The nanobody in this study covers a patch of helix and adjoining loop on a sulfurtransferase from Gammaproteobacteria, a surface that mixes aromatic and charged side chains. All structures and binding outcomes here come from evaluating computer models, and none is measured.

Target: MLTADPLRRDSEGYLFDPEQWSETVAEAMAREADLTLSDDHWNVLRFMRRHLASEGVAPDVRHVVDFLVAQGELDKKRAKEHLFKLFPYGYMQQACKIAGFQRPRAWSTG

Starting nanobody: QVQLQESGGGLVQAGGSLRLSCAASGNISDFPVMGWYRQAPGKEREFVAAIFSGGSTEYADSVKGRFTISRDNAKNTVYLQMNSLKPEDTAVYYCASPLEDYWGQGTQVTVSS

In silico complex, binder last:
């Protein structure tokens, strides 16, 4: 069943309303960048969404790195390398967009 | 705020070489990965090469064996050595610290036949 509200995105492609996000939306956004979401991608994206839901704020790259280290398979160096390999175009411009976050305020200054 | 400034772009004939430089206002040893990206007209931006703080490197398949990323911490600069250039390498090349979301303004590389 489709909602009556259209999916609204800003000029850079970020969702205006993170509550309209779904895993189907994430796959569509990833496909726009020729990225197929693997289980490792979903591990990170689902953490990011859980963090937003529980903390009320989007995680920064350090929260994601700490999450990966806490899973027990990677140290910090390897976790950062892993995160880069999943989202080589960047945490803000790629991972946060696919996770359905609003455009970060700090990112817009220049 | 860290600024990245690319230089070394230009017009070069096919088969030629060019070295791009990326000067950073911040200490590049503080970034876990530095990378080069490129965008040709009408195409999406694509990954070219990355160098990790530990010195390991990664390359896109299309440039392996022809391009070399390196860095000089004393000069706070990352380099992209481009050899055996082809017309399909024509693009704007961007330097980035992608985990921190720092991007340069880009430098044009044009490879003529």
């Amino acid at each position: 069943m489709l909602t009556a509200d259209p999916l609204r995105r800003d000029s850079e492609g970020y969702l205006f309303d993170p509550e309209q996000w779904s895993e189907t939306v994430a796959e569509a956004m990833a496909r726009e960048a020729d990225l197929t979401l693997s289980d490792d991608h979903w591990n990170v994206l689902r953490f990011m969404r859980r963090h937003l839901a529980s903390e009320g704020v989007a995680p920064d790259v350090r929260h994601v790195v700490d999450f990966l280290v806490a899973q027990g398979e990677l140290d910090k160096k390897r976790a950062k390398e892993h995160l880069f390999k999943l989202f080589p175009y960047g945490y803000m411009q790629q991972a946060c967009k696919i996770a359905g976050f609003q455009r970060p305020r700090a990112w817009s200054t220049g | 705020q860290v600024q990245l400034q690319e230089s070394g772009g230009g017009l070069v004939q096919a088969g030629g070489s060019l070295r791009l430089s990326c000067a950073a206002s911040g200490n590049i040893s503080d970034f876990p990965v530095m990378g080069w990206y490129r965008q040709a007209p009408g195409k999406e931006r694509e990954f070219v090469a990355a160098i990790f703080s530990g010195g390991s490197t990664e390359y896109a398949d299309s440039v392996k064996g022809r391009f070399t990323i390196s860095r000089d911490n004393a000069k706070n600069t990352v380099y992209l050595q481009m050899n055996s250039l082809k017309p399909e390498d024509t693009a704007v090349y961007y330097c980035a610290s992608p985990l921190e979301d720092y991007w340069g303004q880009g430098t044009q590389v044009t490879v003529s036949s």

Residues are numbered sequentially along each chain, not by an antibody scheme. At the start, the nanobody's Val33, Phe47, Ala50, Phe52 and Pro98 gather around the target's Phe84, while framework residues Tyr37, Arg45 and Phe47 hydrogen-bond to the target loop at Pro88 and Tyr89. Each variant alters the nanobody and is compared with the parent sequence, meaning the best design so far.

Q: How does Phe52Glu rate as a modification to binding?

A: Harmful, by prediction. In CDR2, Phe52 lies against the target's Glu81 and Phe84, and the variant has no reliable docked position. Glutamate removes an aromatic face and probably brings like charges together.

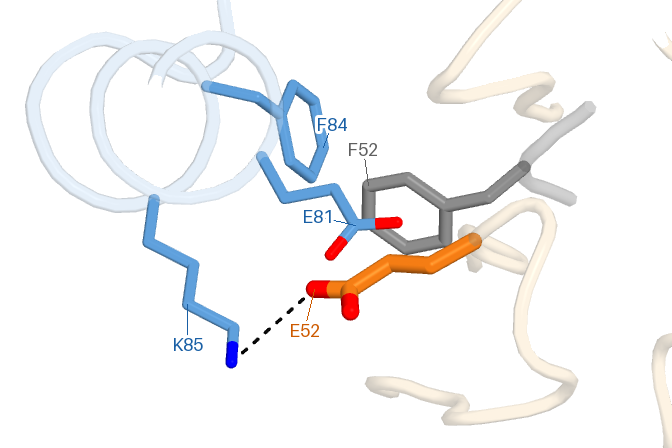
Phe52Glu near target Glu81, Phe84 and Lys85, with the old side chain gray, the new one orange and target residues blue. Dashes in these pictures mark polar contacts in a single prediction; the text counts only contacts that most of the models share.

Q: In which direction does Val33Tyr push predicted binding?

A: Sharply downward. Val33 in CDR1 touches the target's Phe84, and with tyrosine the model cannot settle on a complex. The ring may be too large for this space.

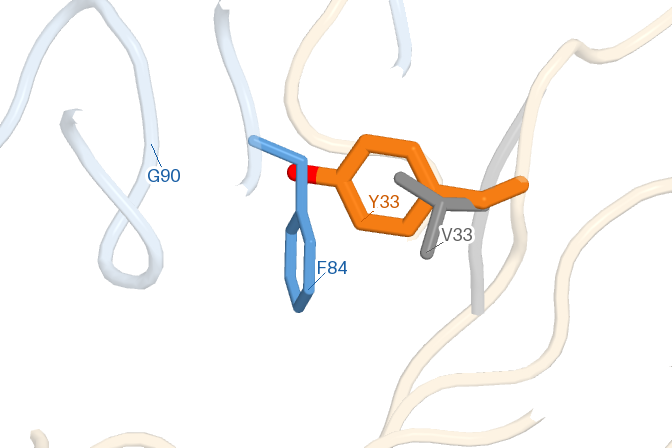
Val33Tyr with target Phe84 and Gly90.

Q: Can you tell me whether Pro98Leu improves or worsens binding?

A: It is predicted to worsen it greatly. Pro98 in CDR3 rests on the target's Phe84, and the leucine variant docks without certainty. Leucine is also nonpolar, so proline's compact shape or backbone restraint may be what matters.

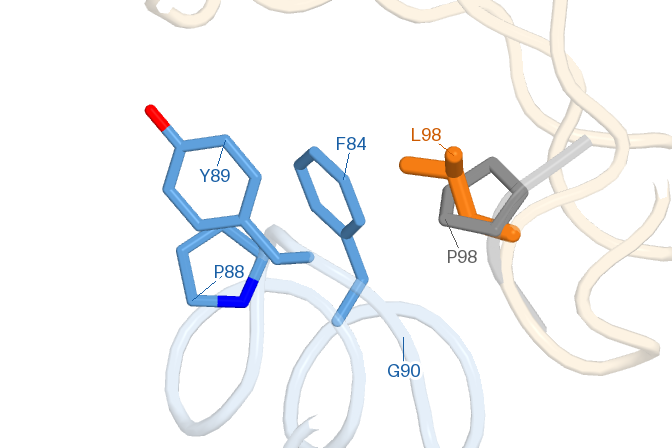
Pro98Leu with target Phe84, Pro88, Tyr89 and Gly90.

Q: How would you rate Glu58Arg/Asp101Asn?

A: Very harmful, the model suggests. Glu58 in CDR2 forms a salt bridge with the target's Lys85, and Asp101 in CDR3 hydrogen-bonds to the target's Gln93 and Trp107. No dependable complex emerges. Arginine could repel the lysine and asparagine could weaken those bonds, but their effects cannot be separated.

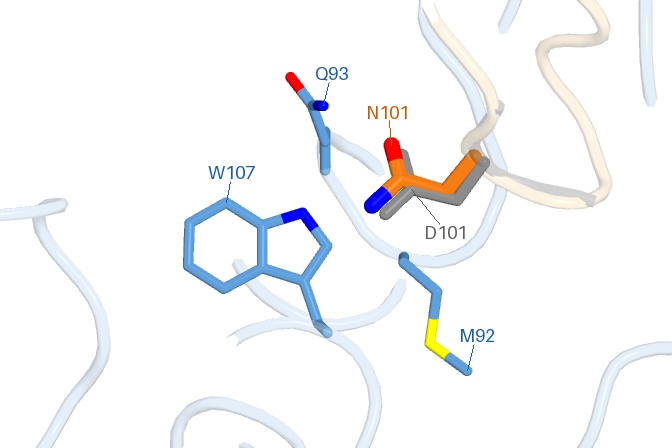
Asp101Asn with target Met92, Gln93 and Trp107, the variant overlaid on the earlier design's pose.

Q: Which way does Pro98Trp move binding?

A: Far downward in the prediction. Proline's snug contact with the target's Phe84 gives way to an uncertain placement. As with leucine, a larger, less restrained residue seems to suit this spot poorly.

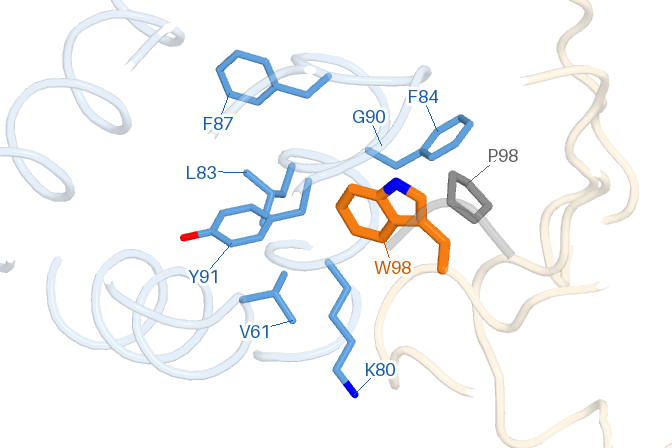
Pro98Trp with target residues including Leu83, Phe84, Phe87 and Tyr91.

Q: Does Phe52Ser/Ser56Glu improve or worsen binding?

A: It is expected to worsen it, and the docking becomes unreliable. Serine cannot cover the target's Glu81 and Phe84 as Phe52 does. Ser56, also in CDR2, only grazes the target's Glu81, where an added negative charge may be unwelcome.

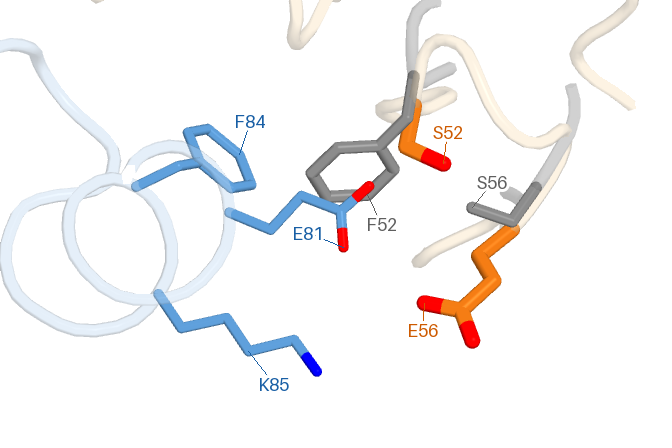
Phe52Ser/Ser56Glu with target Glu81, Phe84 and Lys85.

Q: What rating does Phe52Tyr/Pro98Glu earn?

A: Strongly harmful, as modelled. Both original residues touch the target's Phe84, and no trustworthy arrangement follows their replacement. A charge beside that ring could be costly, though the added hydroxyl may contribute too.

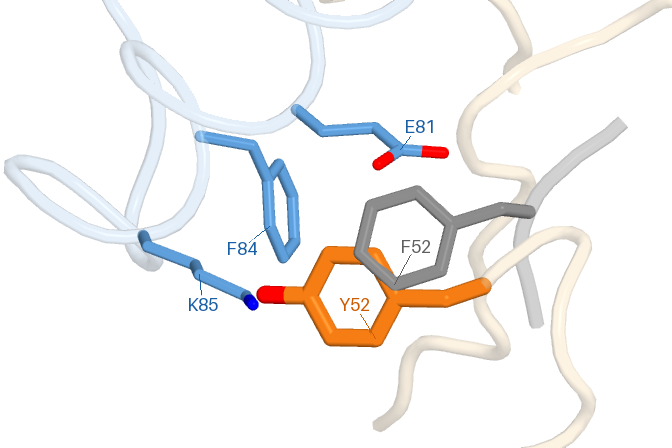
Phe52Tyr with target Glu81, Phe84 and Lys85.

Q: Where does Ser56Tyr/Glu58Tyr send predicted binding?

A: Steeply downward, with no firm placement on the target. Ser56 has little contact to lose, but tyrosine cannot replace Glu58's salt bridge to the target's Lys85. The new rings might also crowd CDR2.

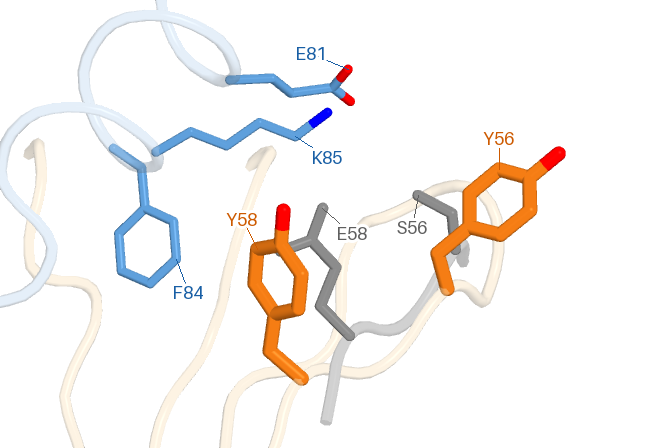
Ser56Tyr/Glu58Tyr with target Glu81, Phe84 and Lys85.

Q: Is binding better or worse with Phe52Trp/Leu99Gly?

A: Much worse, by prediction, and the complex is left undefined. Tryptophan enlarges the ring that meets the target's Glu81 and Phe84, while glycine removes the CDR3 side chain touching the target's Leu83. Either could be responsible.

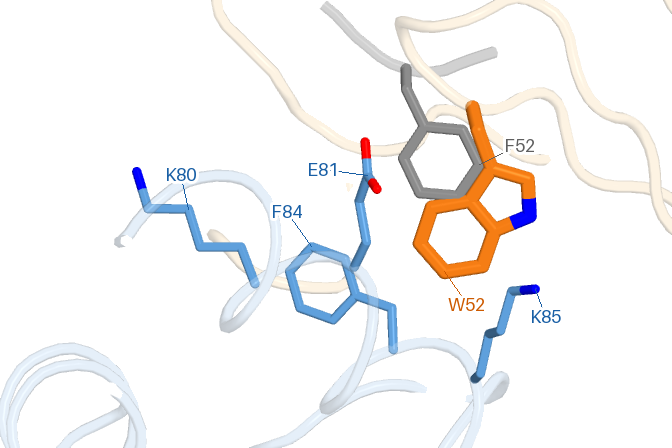
Phe52Trp with target Lys80, Glu81, Phe84 and Lys85.

Q: How does Leu99Ile rate as a modification?

A: Beneficial, by prediction. Leucine meets the target's Leu83, whereas isoleucine also reaches its Lys80 and Phe84. Elsewhere, nanobody Pro32, Val33 and Phe52 gain contact with target Lys77, Glu81 and Lys85 respectively, although nanobody Arg45 loses its hydrogen bond to the loop. The gain may come from closer seating on the helix. Leu99Ile enters the parent sequence.

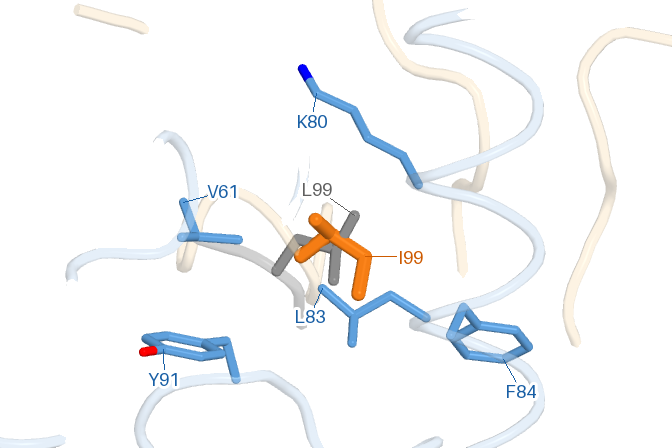
Leu99Ile with target Val61, Lys80, Leu83, Phe84 and Tyr91.

Q: In which direction does Ser29Tyr push binding?

A: Nowhere much; the prediction stays about level. Neither residue at this CDR1 position keeps in contact with the target, which likely explains the indifference. The parent sequence retains serine.

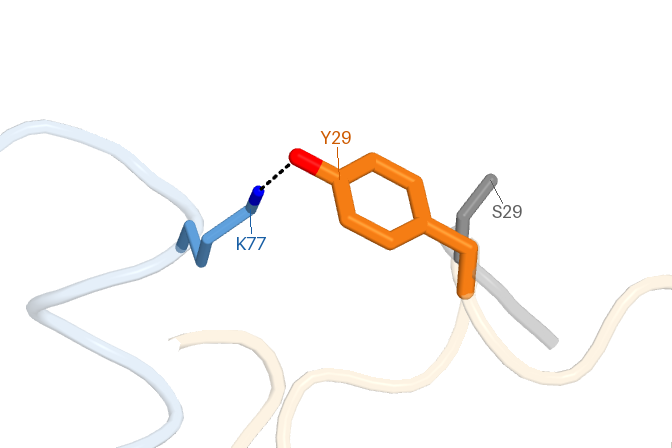
Ser29Tyr with target Lys77.

Q: Can you tell me whether Ser53Ile/Glu100Gln helps or hurts?

A: It is predicted to hurt badly. Ser53 in CDR2 hydrogen-bonds to the target's Glu81, and Glu100 in CDR3 forms a salt bridge with the target's Lys80. The variant lacks both the hydroxyl and the charge, and finds no convincing fit. Which loss matters more is unresolved.

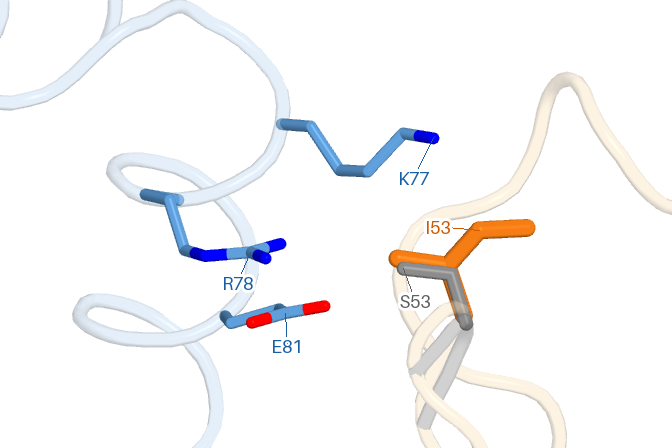
Ser53Ile with target Lys77, Arg78 and Glu81, the variant overlaid on the earlier design's pose.

Q: How should Phe52Tyr/Pro98Leu be rated?

A: Very harmful in the model, which cannot place it reliably. Phe52 now spans the target's Glu81, Phe84 and Lys85, and Pro98 still meets that Phe84. Pro98Leu alone already fared badly, so this says little about tyrosine.

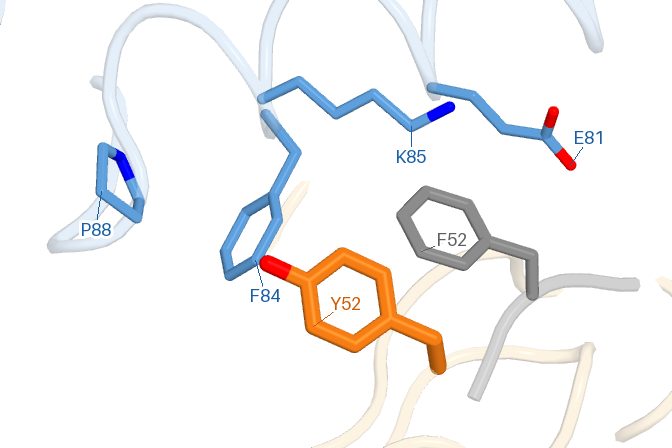
Phe52Tyr with target Glu81, Phe84, Lys85 and Pro88.

Q: Which way does Val33Pro/Ile99Leu shift predicted binding?

A: Upward. Pro33 touches the target's Lys80 and Phe84, where valine touched Glu81 and Phe84, and Leu99 keeps isoleucine's partners. Nanobody Ser56 gains a hydrogen bond to target Glu81, while nanobody Pro32 loses its contacts and Glu100 its salt bridge. The variant differs from the start only by Val33Pro, so proline accounts for the advance over that design, perhaps by stiffening CDR1 while staying compact. This becomes the parent sequence.

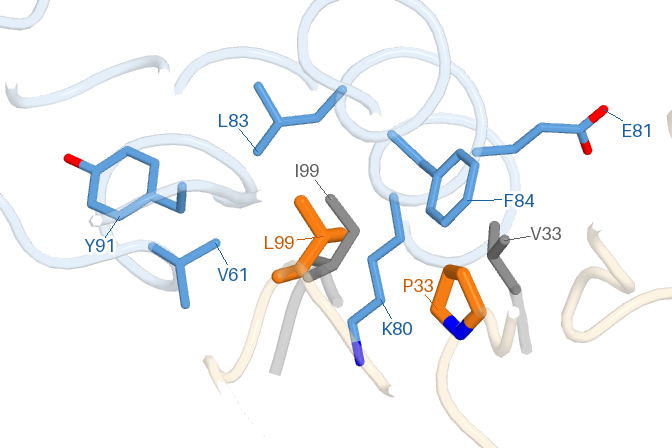
Val33Pro/Ile99Leu with target residues including Lys80, Glu81, Leu83 and Phe84.

Q: Does Pro33Gln/Leu99Tyr improve or worsen binding?

A: It worsens it greatly in the prediction. Gln33 keeps proline's partners. Tyr99 leaves the target's Lys80, reaches its Val61, Gly90 and Tyr91, and hydrogen-bonds to the backbone of its Leu83 and Phe87, while nanobody Ser53 loses touch with target Lys77. These contacts do not explain the drop, though bulk or lost rigidity might.

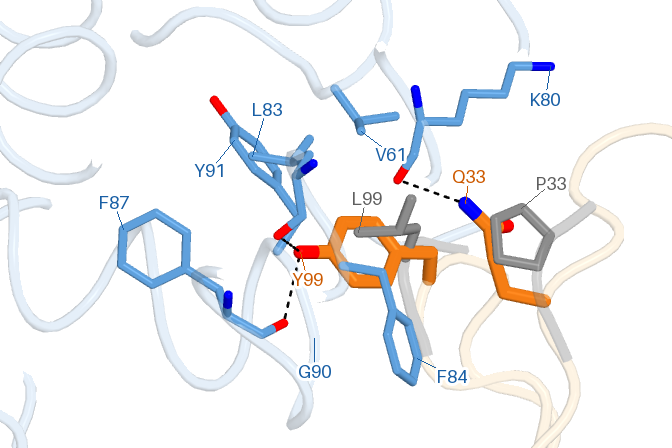
Pro33Gln/Leu99Tyr with target residues including Val61, Leu83, Phe84, Phe87 and Tyr91.

Q: How would you rate Leu99Trp?

A: Very harmful, as computed. Tryptophan keeps leucine's partners and adds the target's Val61, and nanobody Glu58 regains its salt bridge. However, nanobody Pro33, Phe52 and Ser53 lose contact with target Lys80, Lys85 and Lys77 respectively. The large ring may lever the other loops away from the helix.

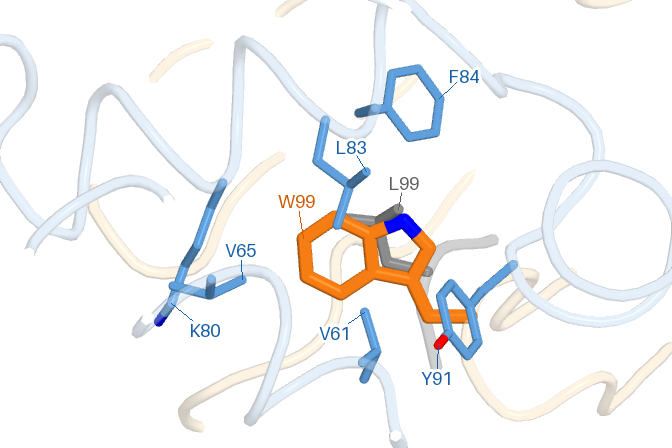
Leu99Trp with target residues including Val61, Lys80, Leu83 and Phe84.

Q: In which direction does Asp30Ala/Leu99Asn push binding?

A: Upward, by prediction. Asp30 in CDR1 only brushes the target's Lys80, and alanine makes no lasting contact. Asn99 still lies against the target's Leu83 and Phe84, and hydrogen-bonds to the backbone of its Lys80. Nanobody Pro98 gains a backbone-to-backbone hydrogen bond with target Tyr91, and Glu58 recovers its salt bridge to target Lys85, although Ser56 loses its hydrogen bond. A compact amide plausibly suits this spot, but neither substitution is tested alone. Both join the parent sequence.

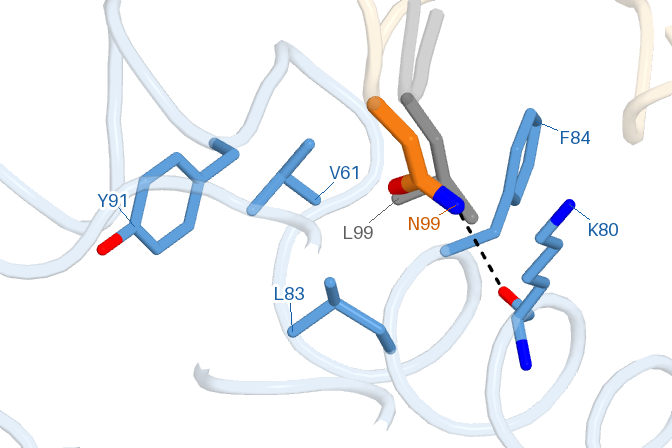
Leu99Asn with target Val61, Lys80, Leu83, Phe84 and Tyr91.

Q: Can you tell me whether Asn99Arg improves or worsens binding?

A: It is predicted to worsen it greatly. Asparagine's contacts disappear, and the nanobody docks differently, with Arg99 forming a salt bridge to the target's Asp66 and touching its Val69. The long, charged side chain probably does not fit the original site.

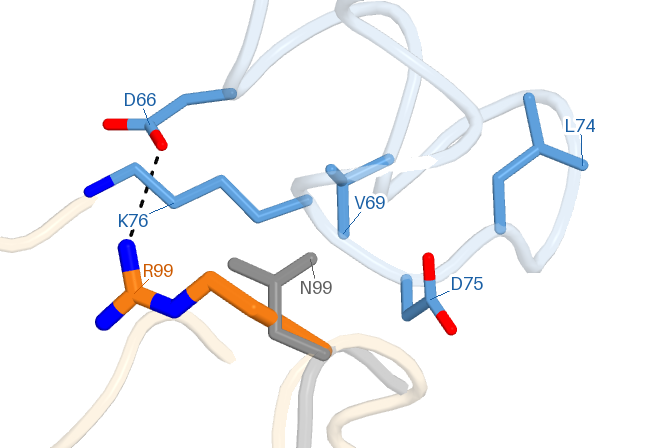
Asn99Arg with target Asp66, Val69, Leu74, Asp75 and Lys76, the old binder overlaid on the new pose.

The best design overall carries Asp30Ala/Val33Pro/Leu99Asn. Its predicted binding is far better than that of the starting nanobody, and its interface is modelled with confidence.

Final nanobody: QVQLQESGGGLVQAGGSLRLSCAASGNISAFPPMGWYRQAPGKEREFVAAIFSGGSTEYADSVKGRFTISRDNAKNTVYLQMNSLKPEDTAVYYCASPNEDYWGQGTQVTVSS

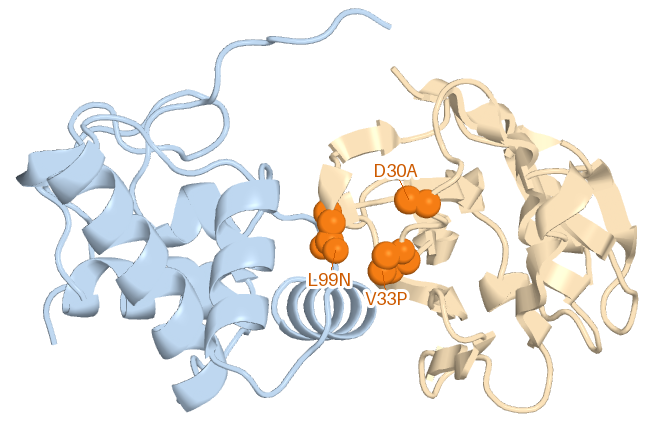
The whole final complex, with the target pale blue, the nanobody pale orange and side chains that differ from the start as orange spheres.

The predictions favor a close, largely nonpolar cradle for the target's Phe84, built from nanobody Pro33, Phe47, Ala50, Phe52 and Pro98. Compact residues suit positions 33 and 98, with proline the best tried at each. Phenylalanine remains the choice at 52, although its aromatic alternatives appear only alongside other substitutions. Position 99 favors a medium-sized side chain against the target's Leu83 and Phe84: leucine, isoleucine or, in the best design, an asparagine that also bonds to the target backbone.

Around this core, the models favor keeping nanobody Glu58 opposite target Lys85, Ser53 by target Lys77, and Asp101 by target Met92 and Gln93, though the evidence comes from paired substitutions. Nanobody Tyr37, Phe47 and Pro98 hold the target loop through hydrogen bonds to Pro88, Tyr89 and Tyr91. The predictions argue against large rings at 33, 98 or 99, glutamate at 52 and arginine at 99, even where a bigger side chain reaches more of the target.